The target is the Immunity protein 40 domain-containing protein from Campylobacter.

Target sequence: MNERNNFILIEELFFKNLNEIAYNYENVIKKIKVLELKGFVILGGDVIKYDGDTVKYTYDNWYFNPDEYSYDILKYSAQKAIDYIEKYNEIDKDCFYSLCVEKL

Starting minibinder sequence: MEEERKIAEELLRDFLEAYEKFKRGEISQSDLRAYMIRGLSILVEYPDIELTEEIREKAKKAVEVYESNPLLRKSAKLRWLVRKVKKMLGI

Predicted starting complex, target first:
């Protein structure tokens, strides 16, 4: 019910459109599906968690290289992100996930 | 773009100063990451900013710090930012 369970504002930047946001498991999966429909490739993402009251970068991440694909790039980028996050969520259910995206 | 350029110069300077503090153990690895994100993000989001000699020099130094630091390279956000900045610099 509180906002910490839905997303974390990792980095509050001078311009708000540059903010880094990490979403909990359920919301990041929904976000990935919306991004795919809107034409965004997901280039990777970071796994974030709390260490007490502070944000901790786990240094676990995934990478999608669009240059390795000749078709269905949006589908494969979304699938790689979902597969990584689902596997990670099985190990640690309290994590948050940020996304790096680019519109094709 | 003059305002965004001045902010970019300031944030890049702040990152390089933070790196010196990091090498002295005065700030954490997580703090260093945050400074680098701030220092590089404005260039990527406002690609029409004039790339002065100061911005080019400091951004190139930031890329070198990224490439020499294994934990910075384990950030998907920084990997994306550095890739874009390298394209802007022609490196």
């Amino acid at each position: 019910m509180n906002e910490r369970n839905n997303f974390i504002l990792i980095e509050e930047l001078f311009f708000k459109n540059l903010n880094e946001i990490a979403y909990n498991y359920e919301n990041v999966i929904k976000k990935i599906k919306v991004l795919e429909l809107k034409g965004f490739v997901i280039l990777g993402g970071d796994v974030i968690k709390y260490d007490g009251d502070t944000v901790k970068y786990t240094y676990d991440n995934w990478y999608f290289n669009p240059d390795e694909y000749s078709y269905d790039i949006l589908k494969y980028s979304a699938q790689k992100a979902i597969d990584y996050i689902e596997k990670y969520n099985e190990i640690d259910k309290d994590c948050f996930y940020s996304l790096c995206v680019e519109k094709l | 773009m003059e305002e965004e350029r001045k902010i970019a110069e300031e944030l890049l300077r702040d990152f390089l100063e933070a790196y010196e503090k990091f090498k002295r153990g005065e700030i954490s690895q997580s703090d260093l990451r945050a400074y680098m994100i701030r220092g590089l993000s404005i260039l990527v989001e406002y690609p029409d900013i004039e790339l002065t000699e100061e911005i080019r020099e400091k951004a190139k130094k930031a890329v070198e710090v990224y490439e020499s630091n294994p934990l910075l390279r384990k950030s998907a956000k920084l990997r994306w930012l550095v890739r874009k900045v390298k394209k802007m610099l022609g490196i």

All structures and outcomes here are model predictions, untested by experiment.

The first trial makes two edits to the binder, Lys6Phe and Arg33Lys, and the variant is predicted to bind far worse than the starting design, our initial baseline. Position 6 has no steady target contact either way. Arg33, however, forms salt bridges with the target's Glu20 and Asp46 and a hydrogen bond to its Tyr57. Lysine keeps only the Asp46 bridge and packing against Tyr57. Its single amine probably cannot replace arginine's broad guanidinium group, though the two edits are not separated.

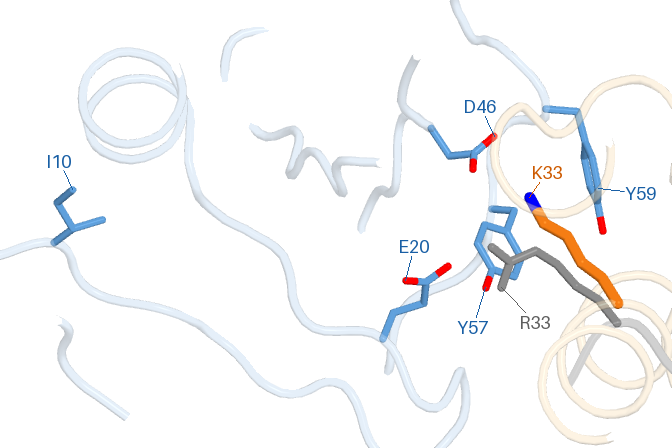
Arg33Lys near target Glu20, Asp46 and Tyr57, with the old side chain gray, the new one orange and target residues blue. Dashes in these pictures mark polar contacts in a single prediction; the description keeps to bonds found in a majority of the models.

The binder bearing Leu71Lys, Lys74Asn and Trp80Tyr is expected to hold the target less well than the baseline. Positions 71 and 74 still rest against target Tyr59, but the backbone of 74 loses its hydrogen bond to target Asn61. Tyr80 keeps tryptophan's contact with target Cys100 and adds Leu43. Any of the three edits could be responsible.

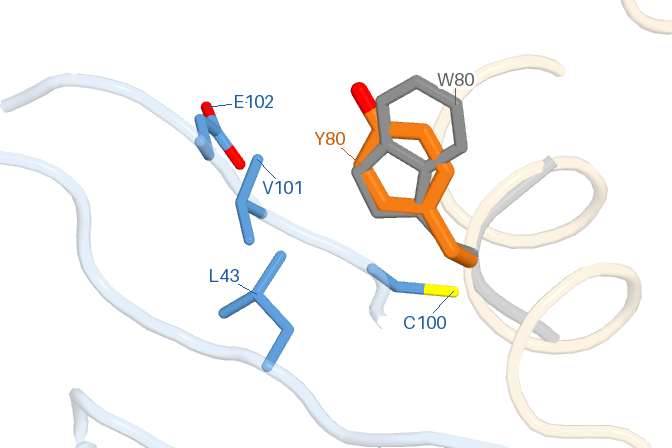
Trp80Tyr beside target Leu43, Cys100 and Glu102.

Lys74Asn alone is a predicted loss for binding. The backbone hydrogen bond to target Asn61 again disappears, and binder Leu71 leaves target Tyr59, suggesting that this stretch sits less snugly in this variant.

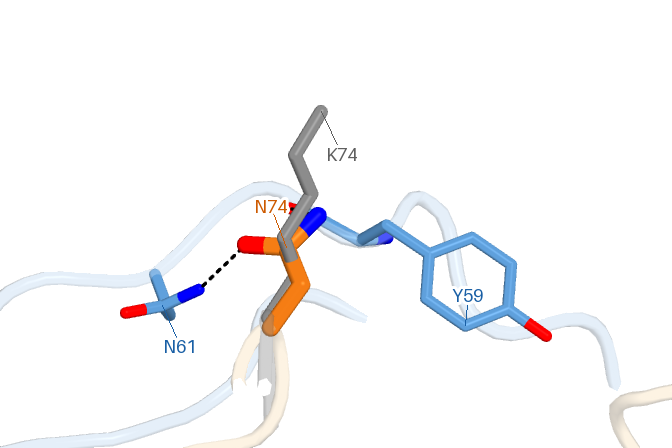
Lys74Asn with target Tyr59 and Asn61.

After Ser30Asp and Lys74Asn together, the binder shows a gain in computed affinity. Ser30 only grazes the target's Tyr57 and Tyr59, whereas aspartate packs against the first and hydrogen-bonds to the second; a carboxylate is a good partner for a tyrosine hydroxyl. Asn74 now retains the backbone bond to target Asn61. Since Lys74Asn alone is unfavorable, the comparison points to Asp30 as the source of the gain. Both edits enter the baseline.

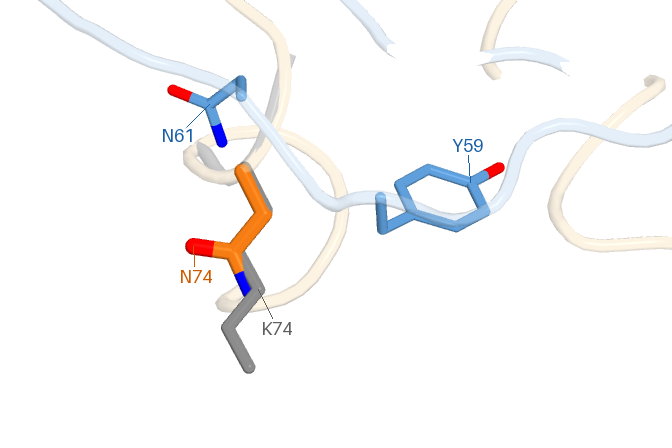
Lys74Asn beside target Tyr59 and Asn61.

For Ile37Tyr with Ile42Val, the prediction is much weaker binding. Ile37 lies against target Leu13, while tyrosine meets Phe14 and Phe15 instead. Position 42 keeps touching target Phe15. The binder shifts, separating its Gln29 from target Tyr59 and its Asp30 from target Tyr57. The ring may be too bulky for the original fit, although the valine could also contribute.

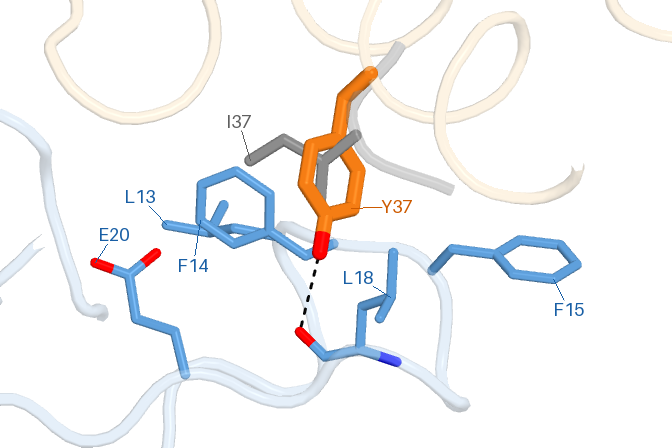
Ile37Tyr among target Leu13, Phe14 and Phe15.

The variant with Asp30Glu, Tyr46Phe and Arg79Lys is modelled to bind far worse. Glu30, one carbon longer, gives up aspartate's hold on the two target tyrosines, and Phe46 loses contact with target Phe15. Lys79 still lies against target Tyr63 but lacks arginine's hydrogen bonds to target Asn61 and the Trp62 backbone. With three sites disturbed, no single edit can be blamed.

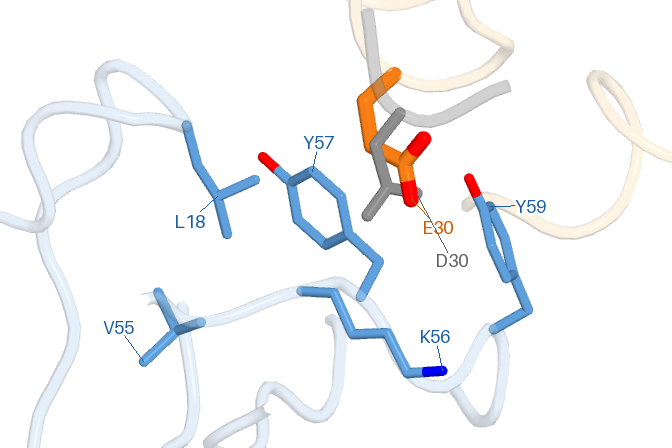
Asp30Glu near target Lys56, Tyr57 and Tyr59.

The binder bearing Ile37Val is predicted to stick better than the baseline. Shorter by one carbon, the side chain touches target Glu12 in place of Leu13. A smaller branched residue may let the helix settle more comfortably, but this exchange of contacts does not clearly explain the gain. Val37 is carried forward.

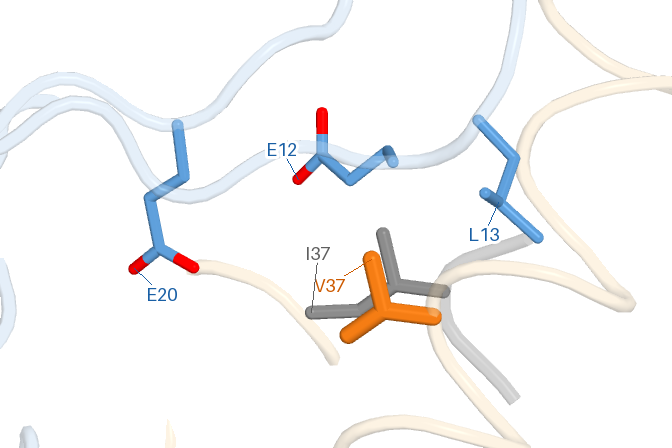
Ile37Val with target Glu12, Leu13 and Glu20.

Combining Arg38Glu, Glu45Asp and Lys77Tyr is a large loss for predicted binding. In the baseline, Arg38 rests on target Glu12 and Leu13, Glu45 engages target Asn17 and Leu18, and Lys77 meets target Leu18, Glu20 and Asp46. The variant cannot be placed reliably on the target, so its contacts are unknown. Removing two positive charges and adding a negative one near an acidic surface is a plausible cause.

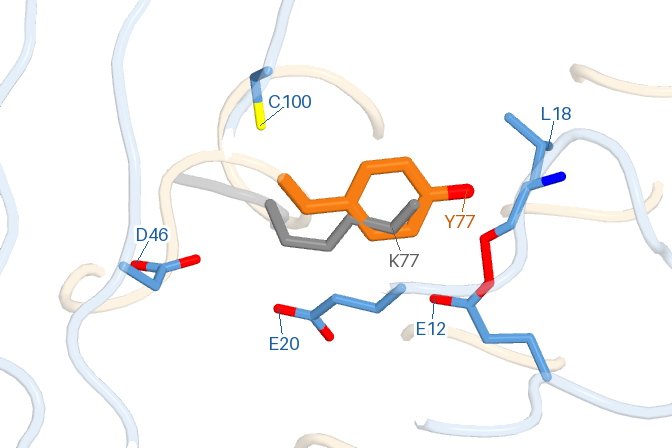
Lys77Tyr near target Leu18, Glu20 and Asp46, with the variant superimposed on the baseline's pose.

After Arg33Lys, Ser41Thr and Leu81Met, computed affinity falls far below the baseline's. Neither Thr41 nor Met81 makes a lasting target contact. Lys33 again lacks the salt bridge to target Glu20 and the hydrogen bond to Tyr57, and the binder moves, taking its Asp30 away from that tyrosine. Two poor results sharing Arg33Lys suggest that arginine matters, without isolating it.

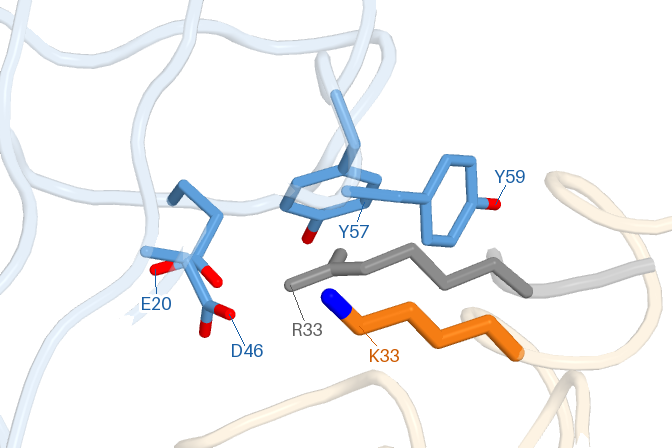
Arg33Lys among target Glu20, Asp46, Tyr57 and Tyr59.

For Lys77Arg, the prediction is about the same binding, so the baseline keeps lysine. Lysine hydrogen-bonds to the backbone of target Leu18 and lies against Glu20; arginine instead bonds to the backbone of target Leu99 and lies against Cys100. Both use their own backbone to bond with target Asp46. The two long, positive side chains seem to find comparable arrangements.

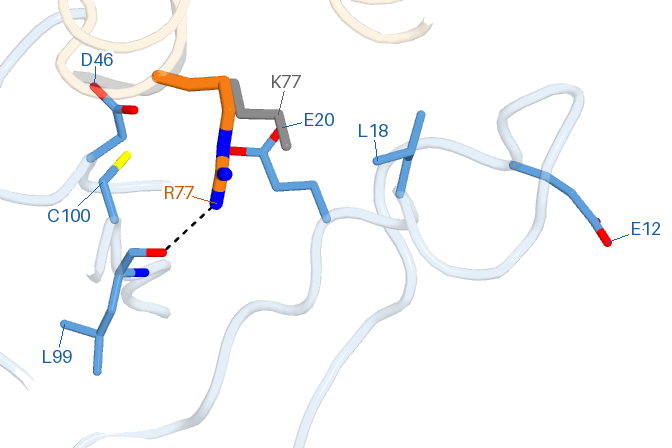
Lys77Arg with target Leu18, Glu20, Asp46, Leu99 and Cys100.

The variant with Arg24Asp, Asp30Glu and Leu71Glu is expected to bind far worse. Position 24 has no steady target contact before or after. Glu30 loses the hydrogen bonds to target Tyr59 and the Tyr57 backbone, and Glu71 only brushes the Tyr59 that leucine packs against. The binder also becomes more negative, which may compound these losses near the target's carboxylates.

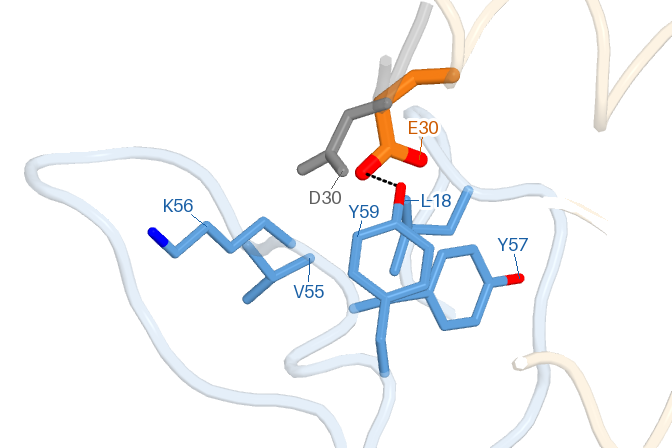
Asp30Glu beside target Leu18, Lys56, Tyr57 and Tyr59.

The binder bearing Asp30Met is predicted to hold the target far more weakly. Methionine packs against target Val55 and Tyr57 but makes neither of aspartate's hydrogen bonds. This single edit suggests that hydrophobic contact cannot replace them. Taken with serine and glutamate, it implies that position 30 needs both the polar group and the reach of aspartate.

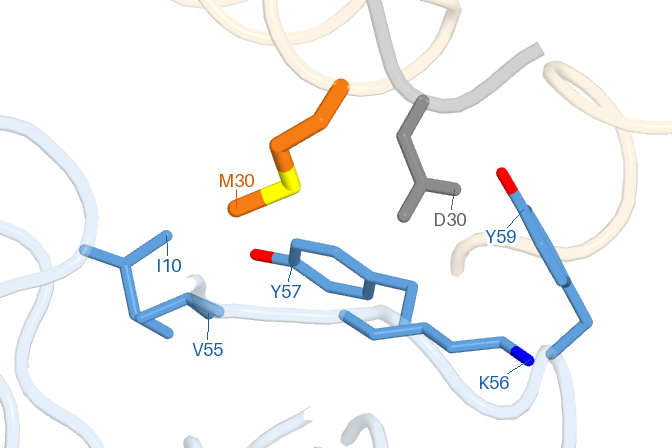
Asp30Met near target Val55, Tyr57 and Tyr59.

Lys77Asn is a loss for modelled binding. Asparagine keeps the backbone bond to target Asp46 and gains a hydrogen bond to Glu20, but loses the one to the Leu18 backbone. Because arginine is tolerated here, length, positive charge or both probably matter more than the new bond.

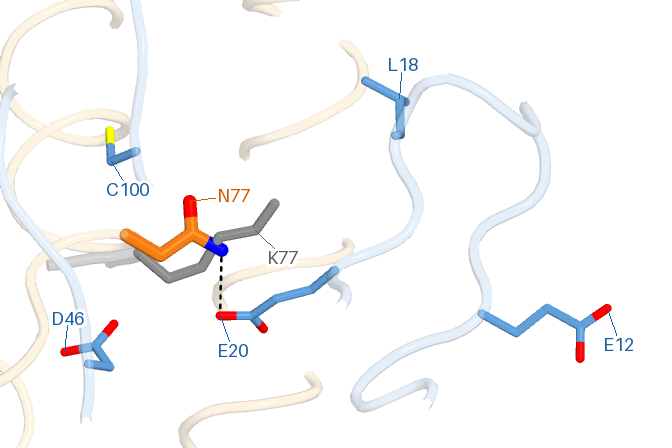
Lys77Asn beside target Leu18, Glu20 and Asp46.

After Leu11Ala, Lys77Thr and Arg79Trp, expected affinity drops sharply. Position 11 has no steady target contact in either design. Thr77 hydrogen-bonds to target Glu20 and Asp46 but, like asparagine, is short and neutral. Trp79 spreads over target Leu43, Tyr63 and Asn65 while giving up the bonds to Asn61 and Trp62. The added packing apparently cannot offset the combined losses.

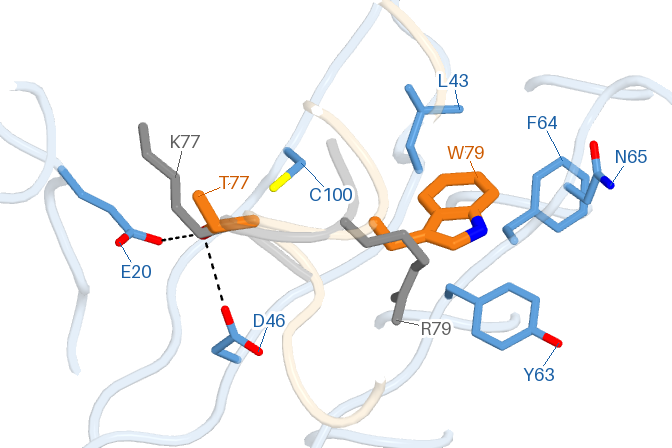
Lys77Thr and Arg79Trp with target Glu20, Leu43, Asp46, Tyr63 and Asn65.

For Lys77Arg with Arg79Ile, the prediction is far worse binding. Ile79 also trades arginine's hydrogen bonds for packing against target Leu43, Tyr63 and Asn65. The binder shifts, bringing Arg77 to target Phe14 and Phe15 and pulling Asp30 off target Tyr57. Since Lys77Arg alone is about neutral, replacing Arg79 is the likely cause.

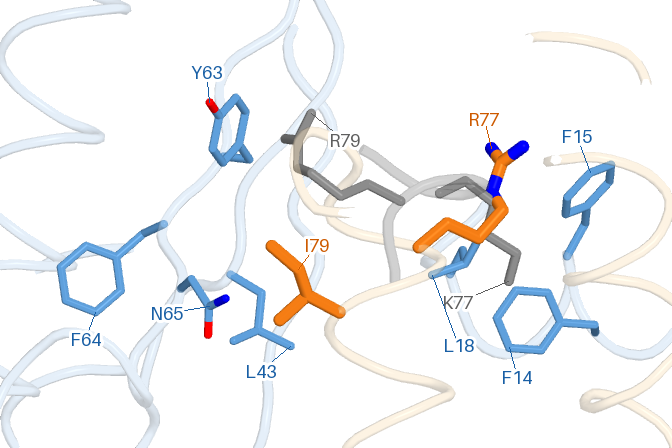
Lys77Arg and Arg79Ile with target Phe14, Phe15, Leu43, Tyr63 and Asn65.

The variant with Ile7Met, Glu45Ala and Asn74Lys is predicted to bind better than the baseline. Ile7 only skims target Phe15, whereas the longer, flexible methionine packs against both Phe14 and Phe15. Ala45 exchanges glutamate's contacts with target Asn17 and Leu18 for packing against Phe15 and Lys16. Position 74 returns to lysine, keeping its contacts with target Tyr59 and Asn61. Better nonpolar coverage of the phenylalanines may explain the gain, though no edit is isolated. All three are kept.

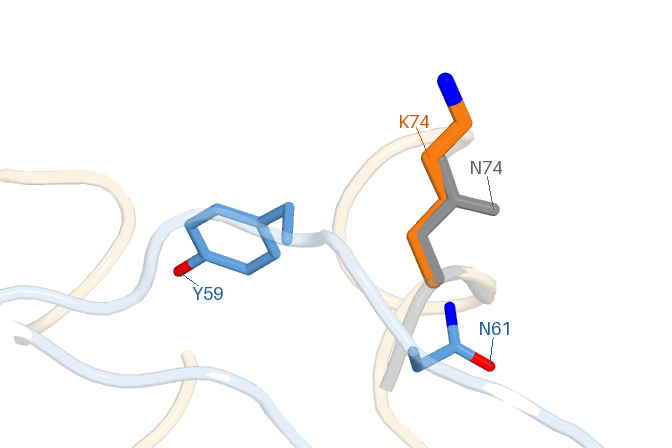
Asn74Lys with target Tyr59 and Asn61.

This is the best design overall, predicted to bind far better than the start, with a confidently modelled interface. Its net edits are Ile7Met, Ser30Asp, Ile37Val and Glu45Ala.

Final sequence: MEEERKMAEELLRDFLEAYEKFKRGEISQDDLRAYMVRGLSILVAYPDIELTEEIREKAKKAVEVYESNPLLRKSAKLRWLVRKVKKMLGI

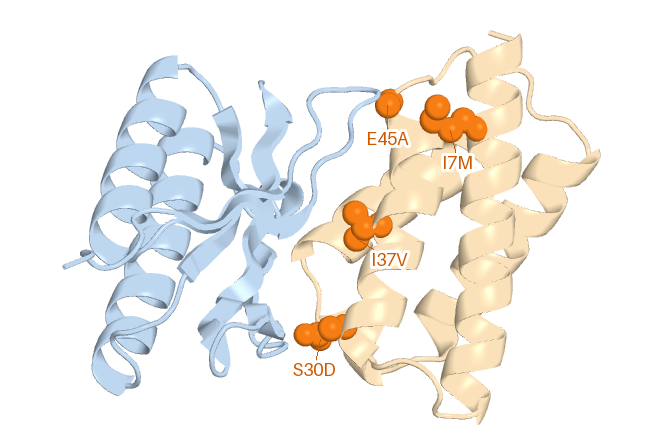
The final complex, with the target pale blue, the binder pale orange and side chains that differ from the start as orange spheres.

The predictions favor a binder with precisely placed polar groups. Asp30 hydrogen-bonds to target Tyr59 and the Tyr57 backbone, Arg33 bridges target Glu20 and Asp46, and Arg79 bonds to target Asn61 and the Trp62 backbone. Position 77 does best with a long, positive side chain, and position 37 with a compact valine. Around these, binder Met7, Leu11, Ile42, Ala45 and Tyr46 cover the target's Phe14 and Phe15 patch, binder Leu71 and Lys74 rest against target Tyr59, and binder Trp80 and Lys84 engage target Glu102.

The predictions argue against methionine at 30, short neutral residues at 77, and trading Arg79's hydrogen bonds for hydrophobic bulk. On the less direct evidence of combined edits, they also disfavor glutamate at 30, lysine at 33 or 79, a large ring at 37, and acidic residues at 38 or 71.